# Reshaping a minibinder for a helical HPt domain

## The starting design

The starting design was a 94-residue minibinder set against a largely helical site on an HPt domain-containing protein from Rhizobiaceae. All structures and binding outcomes here were predicted by computer, and none was measured.

Target sequence: MRSAFKSKELAVVRSLDALKERFIERLHSDRNALNTIAKSHPVTSHIQHREIAKLAHGIAGAGGFFGFDHLSRRASEMEATLEAESTEAEQREALSSLIRELDAVIAQMRKERAL

Starting binder sequence: DDADDADDDVTARARRLIRAQARERIREARARGERVRSARVEAGGETFEVGPDDEDEEADEHALRYARLLEEDPEAEDEFFGRFRPTFTLEDED

Co-folded model of the target and the binder:
């Protein structure tokens, strides 16, 4: 019987949806954490770089998986900026771009969930 | 005795879940009326192609078990997304 075949596929889709929902919920706290760092004075400590890199790394991976390609790209660019020899201005611009994309995705998801 | 075997198992399960997501992306695009034949996937340093009917029930069962592991273990979830970093490019029929 082929109907059990469709049941397993639907179960996978439900689990993927659950993971996507958790990712979307995490975006709020990730955005807030990054924004707090962005509002710090011009001190860019080793600790702040490590925290930005950790958050950007997770966003880049999950973003690409769930279809948020622009978000994933901005997060990857943030990672690359931190790994390269970059100025504080370049780091702040990359961080600002990532935060703007996070805000855009959060707003988009609120509209889609309302439908 | 070799830790490489355990890494190969994780990679194989991860690929099955990634392929399931690619199939879902194809199905969603087709439901919107797009003419998509396949998805090109980049993940974990590898590139492969997924069609809408590439997997079977056994592969989906393994993908499901892995997805549920990720649901229950946030550290495993973070490692999965960070390690594989999957991206999908939907390939048009034209």
């Amino acid at each position: 019987m082929r109907s059990a075949f469709k049941s397993k596929e639907l179960a996978v889709v439900r689990s993927l949806d659950a993971l996507k929902e958790r990712f979307i919920e995490r975006l709020h706290s990730d955005r807030n954490a990054l924004n707090t760092i962005a509002k710090s004075h011009p001190v860019t400590s080793h600790i702040q770089h490590r925290e930005i890199a950790k958050l950007a790394h997770g966003i880049a991976g999950a973003g690409g998986f769930f279809g948020f390609d622009h978000l994933s790209r901005r997060a990857s660019e943030m990672e690359a900026t931190l790994e390269a020899e970059s100025t504080e201005a370049e780091q702040r611009e990359a961080l600002s771009s990532l935060i703007r994309e996070l805000d855009a995705v959060i707003a988009q998801m609120r509209k889609e969930r309302a439908l | 005795d070799d830790a490489d075997d355990a890494d190969d198992d994780v990679t194989a399960r991860a690929r099955r879940l990634i392929r399931a997501q690619a199939r879902e992306r194809i199905r969603e695009a087709r439901a919107r009326g797009e003419r998509v034949r396949s998805a090109r996937v980049e993940a974990g340093g590898e590139t492969f192609e997924v069609g809408p009917d590439d997997e079977d029930e056994e592969a989906d069962e393994h993908a499901l078990r892995y997805a549920r592991l990720l649901e229950e273990d946030p550290e495993a979830e973070d490692e999965f997304f960070g390690r594989f970093r999957p991206t999908f490019t939907l390939e048009d029929e034209d």

The binder's first two helices lay along target residues E9 to L19, with binder R23 and R27 forming salt bridges to target E9. From its third helix, E77 and D78 paired with target R22 and R26, while F81 rested on target G61, A62, F65 and F66. A loop and strand followed, bringing binder R85 to target H57, S76 and E79, and binder P86 and F88 to target F65.

Each candidate was made from the parent, meaning the best design at that point, and compared with it.

## Around target F65 and the neighbouring helix

The first candidate combined P to Y at position 74, G to L at position 82 and P to W at position 86. It was predicted to bind far more weakly than the parent. Y74 settled against target R22, and L82 added packing on target H57 while keeping its backbone hydrogen bond. W86 still touched target F65, but the backbone-to-backbone hydrogen bond made by P86 was gone, as was binder A63's contact with target V12. Replacing two prolines and a glycine may have disturbed the local backbone more than the added bulk could repay.

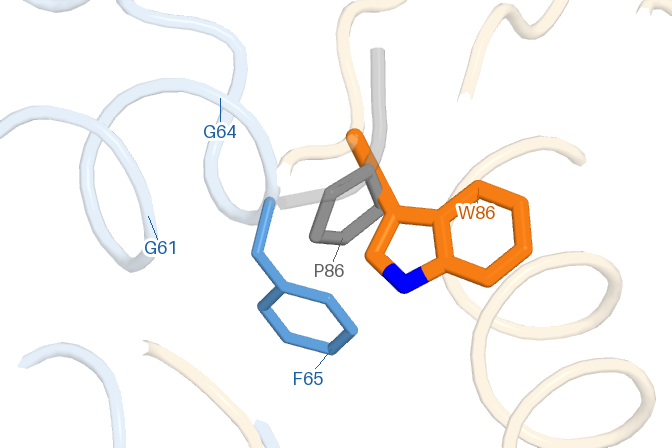
P to W at position 86 beside target G61, G64 and F65, with the old side chain gray, the new one orange and the target's residues blue. The close-ups each come from a single predicted structure, whose polar contacts are dashed; the text goes by what most predictions agree on, which may be fewer bonds.

With L to Q at position 17, R to N at position 27 and F to H at position 80, predicted affinity fell steeply. The candidate had no dependable placement on the target. In the parent, L17 had packed on target L16, R27 had paired with target E9, and F80 had leaned on target F65. Two hydrophobic contacts and a charge pair were altered together, so their separate costs were unknown.

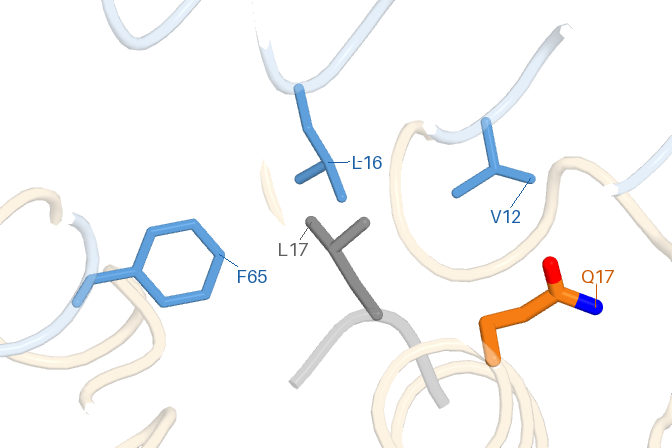
L to Q at position 17 near target V12, L16 and F65, with the variant superposed on the parent's pose.

Once I to V at position 18 and D to V at position 56 were made, the modelled grip was looser than the parent's. Binder residue 18, in the first helix, only grazed target F65 in either form. Loop residue D56 had made no consistent contact, and V56 merely brushed target F5 and E9. Binder D60 also stopped crowding the like charge of target E9, which should have helped. The contacts did not explain the decline.

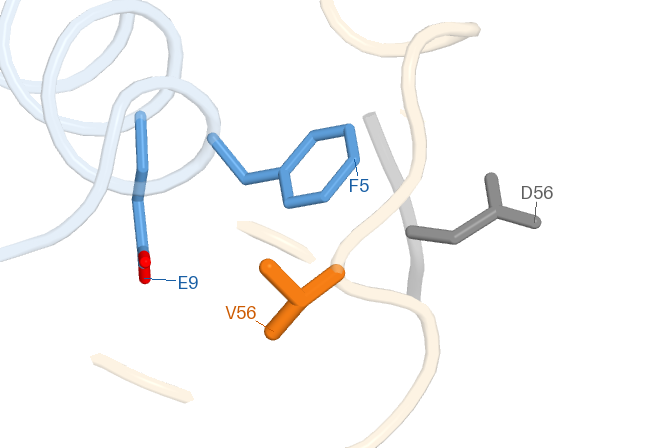
D to V at position 56, with target F5 and E9.

The variant carrying D to N at position 60, A to L at position 67 and F to T at position 81 was expected to bind less avidly than the parent. In the second helix, N60 replaced a repulsion with a hydrogen bond to target E9, and L67 filled in against target V12, S15, L16 and L19. T81, however, reached only target G61 and A62, giving up F65 and F66. Binder Q21, A63 and E71 also lost packing, and binder E24 came near the like charge of target D17. Losing the ring at 81 was a plausible cause, though the larger L67 could also have displaced its neighbours.

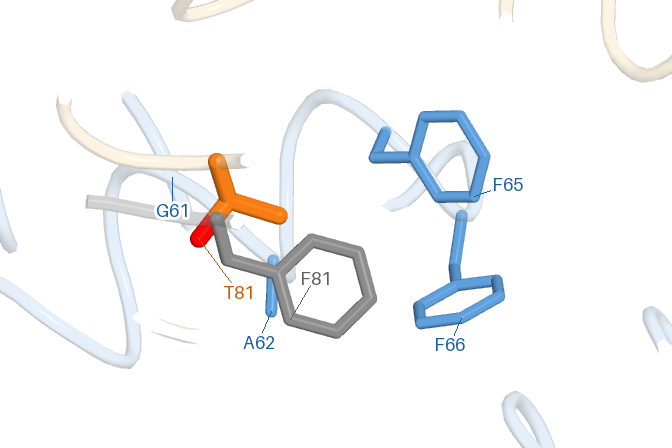
F to T at position 81, with target G61, A62, F65 and F66.

The next candidate took L to E at position 70, E to K at position 71 and F to Y at position 80. Its computed binding was much weaker, and no credible docking emerged. Parent residues L70 and E71, in the second helix, had covered target L19 and hydrogen-bonded through their backbones to target R22, with E71 also bonding to target S15. The mutations put a charge where leucine had met leucine, brought a lysine near the target's arginine, and added a hydroxyl to a ring packed on target F65. Any of these could have contributed.

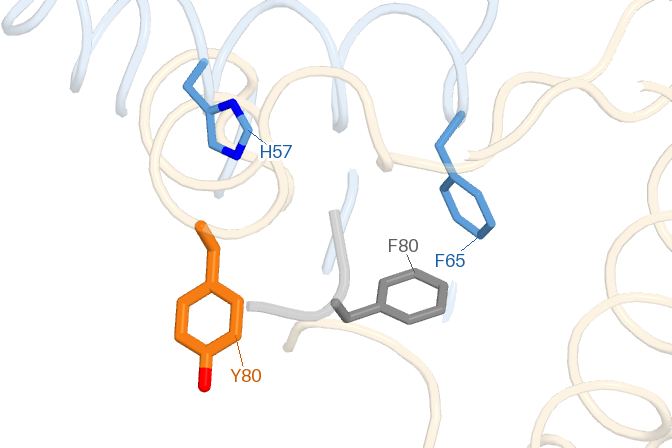
F to Y at position 80 near target H57 and F65, with the variant superposed on the parent's pose.

Predicted affinity after L to W at position 17 and R to N at position 27 was far lower than the parent's. The binding arrangement was again uncertain. Tryptophan may have been too large for the space beside target L16, and asparagine could not replace the salt bridge to target E9. Both candidates mutated at 17 also carried N27, so the leucine's importance could not be separated from the arginine's.

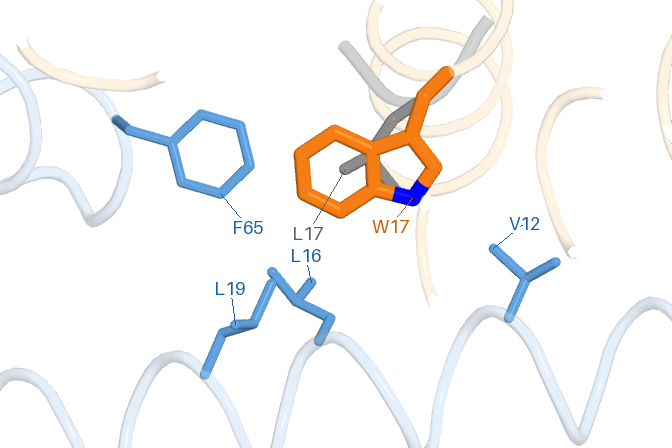
L to W at position 17, with target V12, L16, L19 and F65.

## The strand and the loop leading into it

Once E to M at position 57 and F to D at position 88 were introduced, the binder was predicted to hold the target far more loosely, and it could not be placed with confidence. Binder E57 had only skimmed target F5 and K8, whereas F88, on the strand, had packed against target F65. That made the lost aromatic contact the likelier cause.

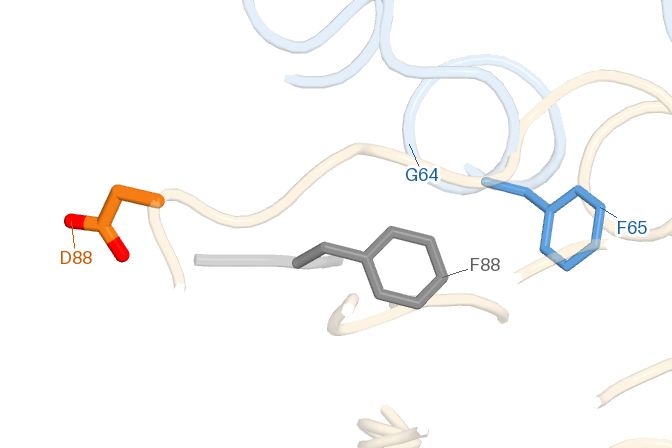
F to D at position 88 near target G64 and F65, with the variant superposed on the parent's pose.

The variant with only F to D at position 88 was likewise expected to bind much less avidly than the parent. The binder adopted a different pose, in which D88 had no lasting contact with the target. This mutation was therefore enough to cause a large predicted loss, probably because a short, charged side chain could not cover the exposed ring of target F65 as phenylalanine had.

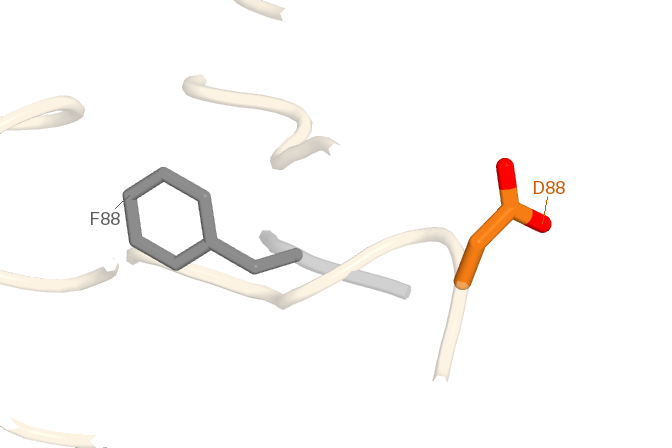
F to D at position 88, with the parent laid onto the variant's pose and no target residue near enough to draw.

The following candidate paired E to L at position 24 with R to Q at position 85. It was predicted to bind more strongly and became the parent. In the first helix, L24 kept the contact with target V13 and extended it to L16, plausibly suiting that hydrophobic surface better than a carboxylate. In the loop, Q85 gave up the arginine's bonds to target S76 and E79, instead packing on target H57 and hydrogen-bonding to its backbone. The gain belonged to the pair, and it came despite the loss of a salt bridge.

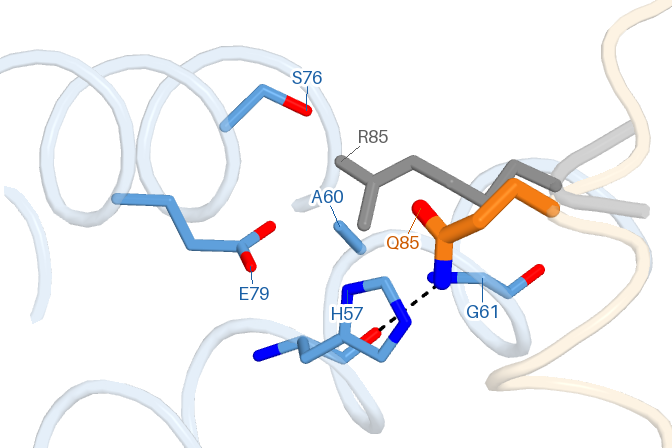
R to Q at position 85, with target H57, A60, G61, S76 and E79.

## The second and third helices

Following A to Y at position 63 and D to N at position 78, computed affinity was lower. Y63 packed on target V12, which the alanine had by then scarcely reached, but neutral N78 lost the salt bridge to target R26. Contacts shifted elsewhere too: binder A59 and L64 met target K8 and binder R25 met target G67, while binder R27 lost target E9 and L64 left target A11. The broken salt bridges may have outweighed the new packing.

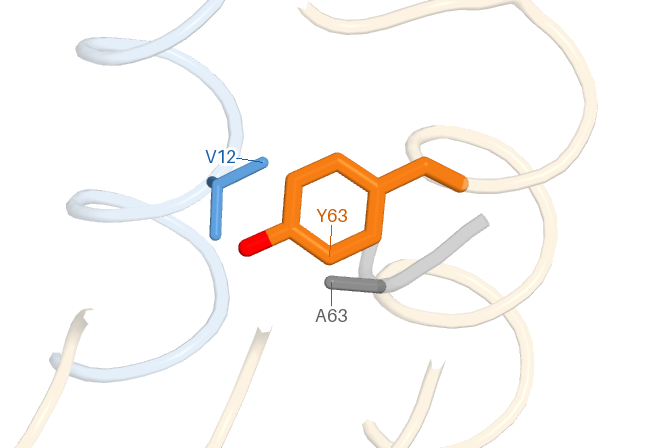
A to Y at position 63, with target V12.

Once E to L at position 71, F to Y at position 81 and Q to P at position 85 were combined, the modelled grip was far looser than the parent's. The binder sat differently, with L71 against target L19, F23 and F66 and Y81 against target G64 and F65. P85 made no consistent contact. Proline lacks glutamine's side-chain amide and restricts the backbone, so it may have undone the loop's hold on target H57.

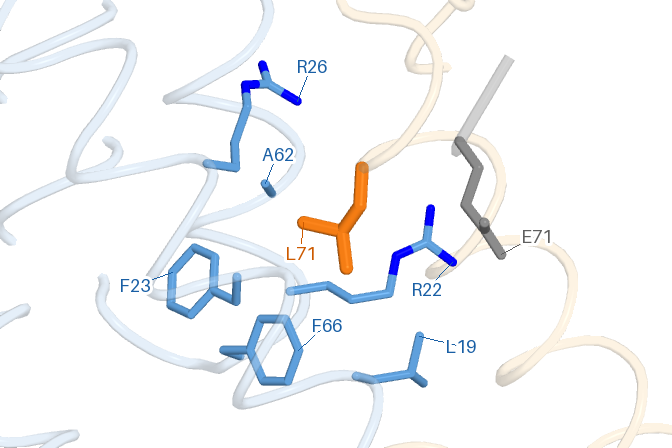
E to L at position 71 with target L19, R22, F23, R26, A62 and F66, the parent being laid onto the variant's pose.

The variant with F to Y at position 81 alone was expected to bind more avidly, and it was carried forward as the parent. Y81 packed on the same target residues as before: G61, A62, F65 and F66. The small target glycine and alanine presumably left room for a flat ring beside the two phenylalanines. No new hydrogen bond appeared, so the contacts left the hydroxyl's benefit unexplained.

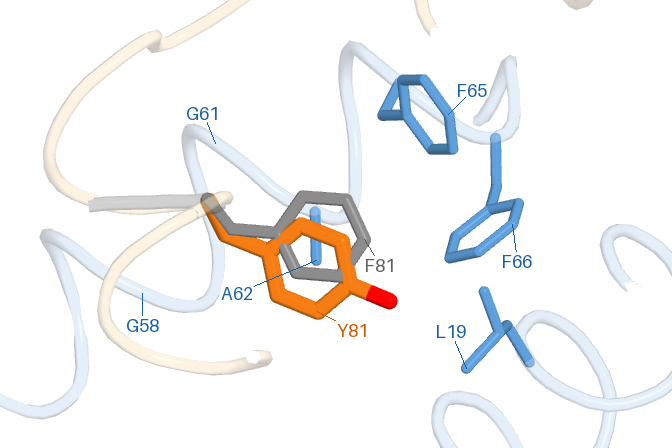
F to Y at position 81, with target L19, G58, G61, A62, F65 and F66.

E to L at position 71 was then evaluated by itself. This binder was predicted to bind about as strongly as the parent, which was retained. L71 lost the hydrogen bond to target S15 but still packed on S15 and L19, added A18, and kept the backbone bond to R22. Binder D60 also gained contact with target K8. Packing seemed to offset the lost bond. Since neither L71 nor Y81 was harmful singly, the earlier triple's decline pointed to P85 or to the combination.

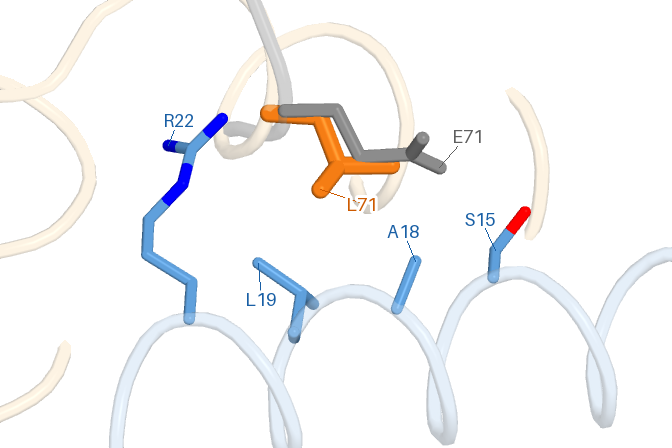
E to L at position 71, with target S15, A18, L19 and R22.

## The two ends of the interface

With E to I at position 55, D to L at position 60 and T to R at position 87, predicted affinity rose, and this candidate became the parent. Loop residue E55 had sat near the like charge of target E9, and I55 removed that repulsion while just brushing target F5. L60 packed on target F5, K8 and E9, where the aspartate had made little contact. At the other end, R87 hydrogen-bonded to target S72, S76 and the backbone of A60, which threonine had not engaged. Binder R23 also gained target F5, E57 paired with target K8, and P86 reached target G61. Replacing acids near E9 with hydrophobic residues was chemically sensible, but no mutation was tested alone.

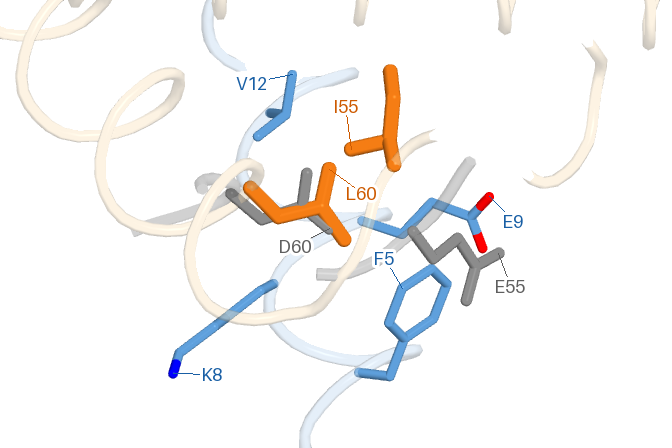
D to L at position 60 and E to I at position 55, with target F5, K8, E9 and V12.

Once R to S at position 25 and Q to H at position 85 were made, the binder was predicted to grip more loosely. In this parent, R25 had reached from the first helix to the backbone of target G64 and F65, and Q85 had bonded to the backbone of target H57 and G61. S25 made no lasting contact, and H85 only packed on target A60 and G61. Binder R23 also left target F5. The lost hydrogen bonds to the target's backbone offered the simplest explanation.

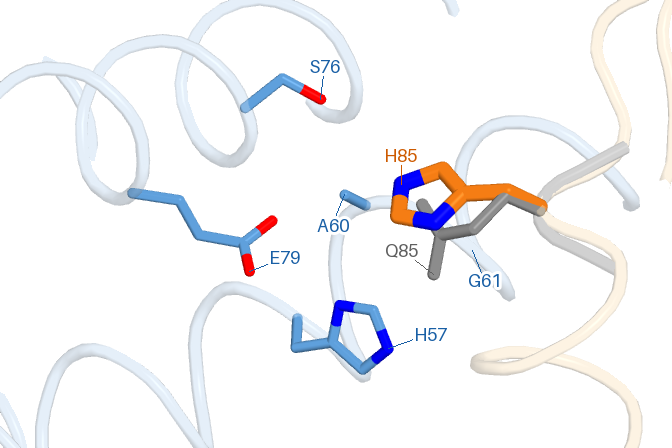
Q to H at position 85, with target H57, A60, G61, S76 and E79.

The variant with R to L at position 23 and R to I at position 87 was expected to bind about as well as the parent and was not kept. L23 lost the salt bridge to target E9 and hardly touched F5, while I87 made none of the arginine's hydrogen bonds. Binder L24 gained packing on target E9, but E77 and P86 lost packing on target R22 and G61, respectively. The two arginines apparently contributed less than their contacts suggested, perhaps because exposed polar groups are nearly as well satisfied by water.

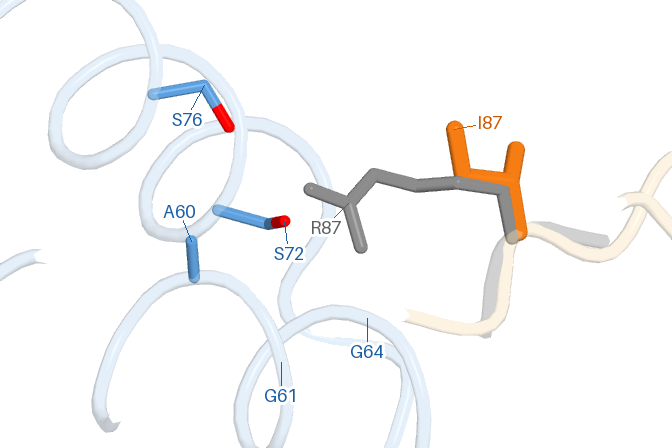
R to I at position 87, with target A60, G61, G64, S72 and S76.

Another candidate joined E to Q at position 61 with R to K at position 87. Its computed binding roughly matched that of the parent, which stayed in place. Q61, in the second helix, still packed on target K8 without the salt bridge. K87 had no consistent partner, and binder R25 gained packing on target F66. Losing the hydrogen bonds at 87 again carried no evident cost, suggesting that the earlier gain owed more to positions 55 and 60.

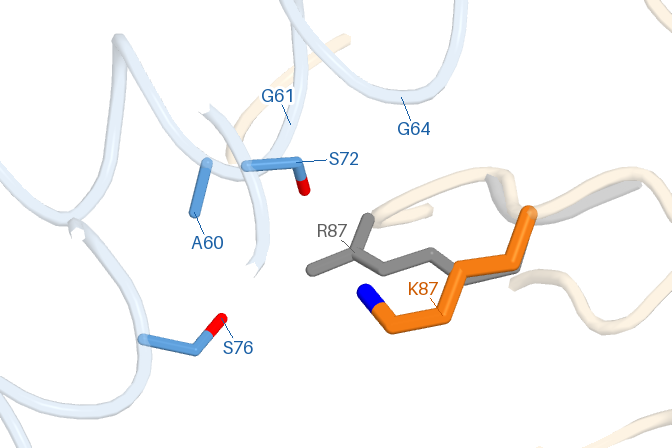
R to K at position 87, with target A60, G61, G64, S72 and S76.

After E to D at position 71 and F to N at position 88, predicted affinity was far lower, and no reliable pose was found. The shorter aspartate may have reached target S15 and L19 less well than glutamate or leucine. Asparagine removed the ring that had packed on target F65. Because aspartate at 88 had been so costly alone, position 88 was the stronger suspect, and the lost ring seemed to matter even without an added charge.

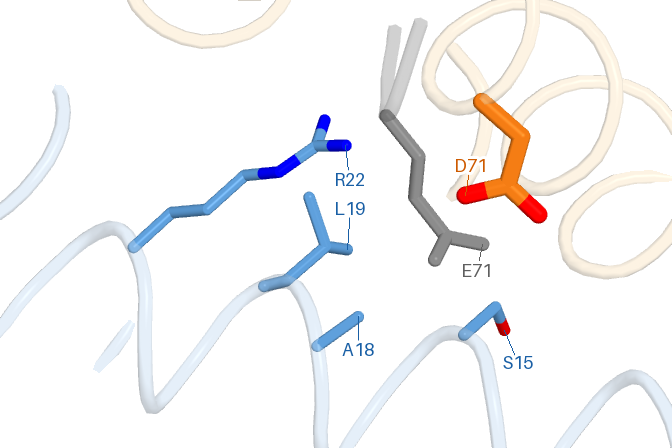
E to D at position 71, with target S15, A18, L19 and R22.

## What the target wants from a binder

The best design carried E to L at position 24, E to I at position 55, D to L at position 60, F to Y at position 81, R to Q at position 85 and T to R at position 87. It was predicted to bind far more strongly than the starting design, with a confidently modelled interface.

Final binder sequence: DDADDADDDVTARARRLIRAQARLRIREARARGERVRSARVEAGGETFEVGPDDIDEEALEHALRYARLLEEDPEAEDEFYGRFQPRFTLEDED

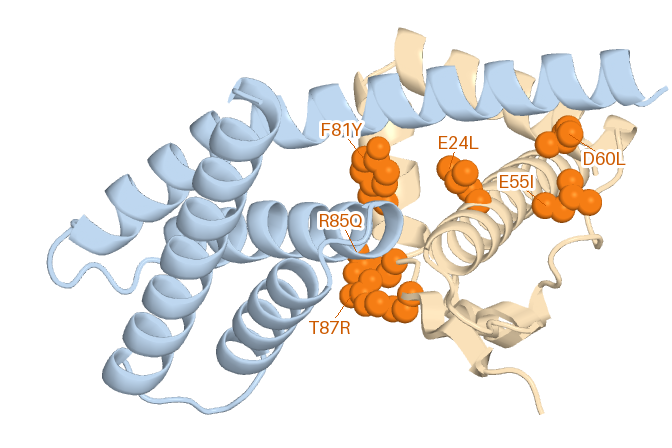
The whole final complex, with the target pale blue, the binder pale orange and the side chains that differ from the start as orange spheres.

The predictions favored an aromatic cluster around target F65. The clearest evidence was for keeping phenylalanine at binder position 88 and preferring tyrosine to phenylalanine at 81, with F80 and P86 completing the cluster. Along the target's first helix, they favored hydrophobic side chains: leucines at binder positions 17, 24 and 70 against target V13, L16 and L19, and L60 with I55 near target F5 and E9. These preferences came from combined mutations and were less certain.

The favored polar contacts, also inferred from combinations, were binder R25 and Q85 bonding to the target's backbone, and binder R27 and D78 pairing with target E9 and R26. Binder positions 23, 61 and 87 tolerated the replacements tried, and 71 accepted glutamate or leucine.

Above all, the predictions argued against small polar residues at binder position 88. More tentatively, they argued against shrinking the ring at 81, crowding target E9 with acids, and adding or removing proline in the loop that met target H57 and F65.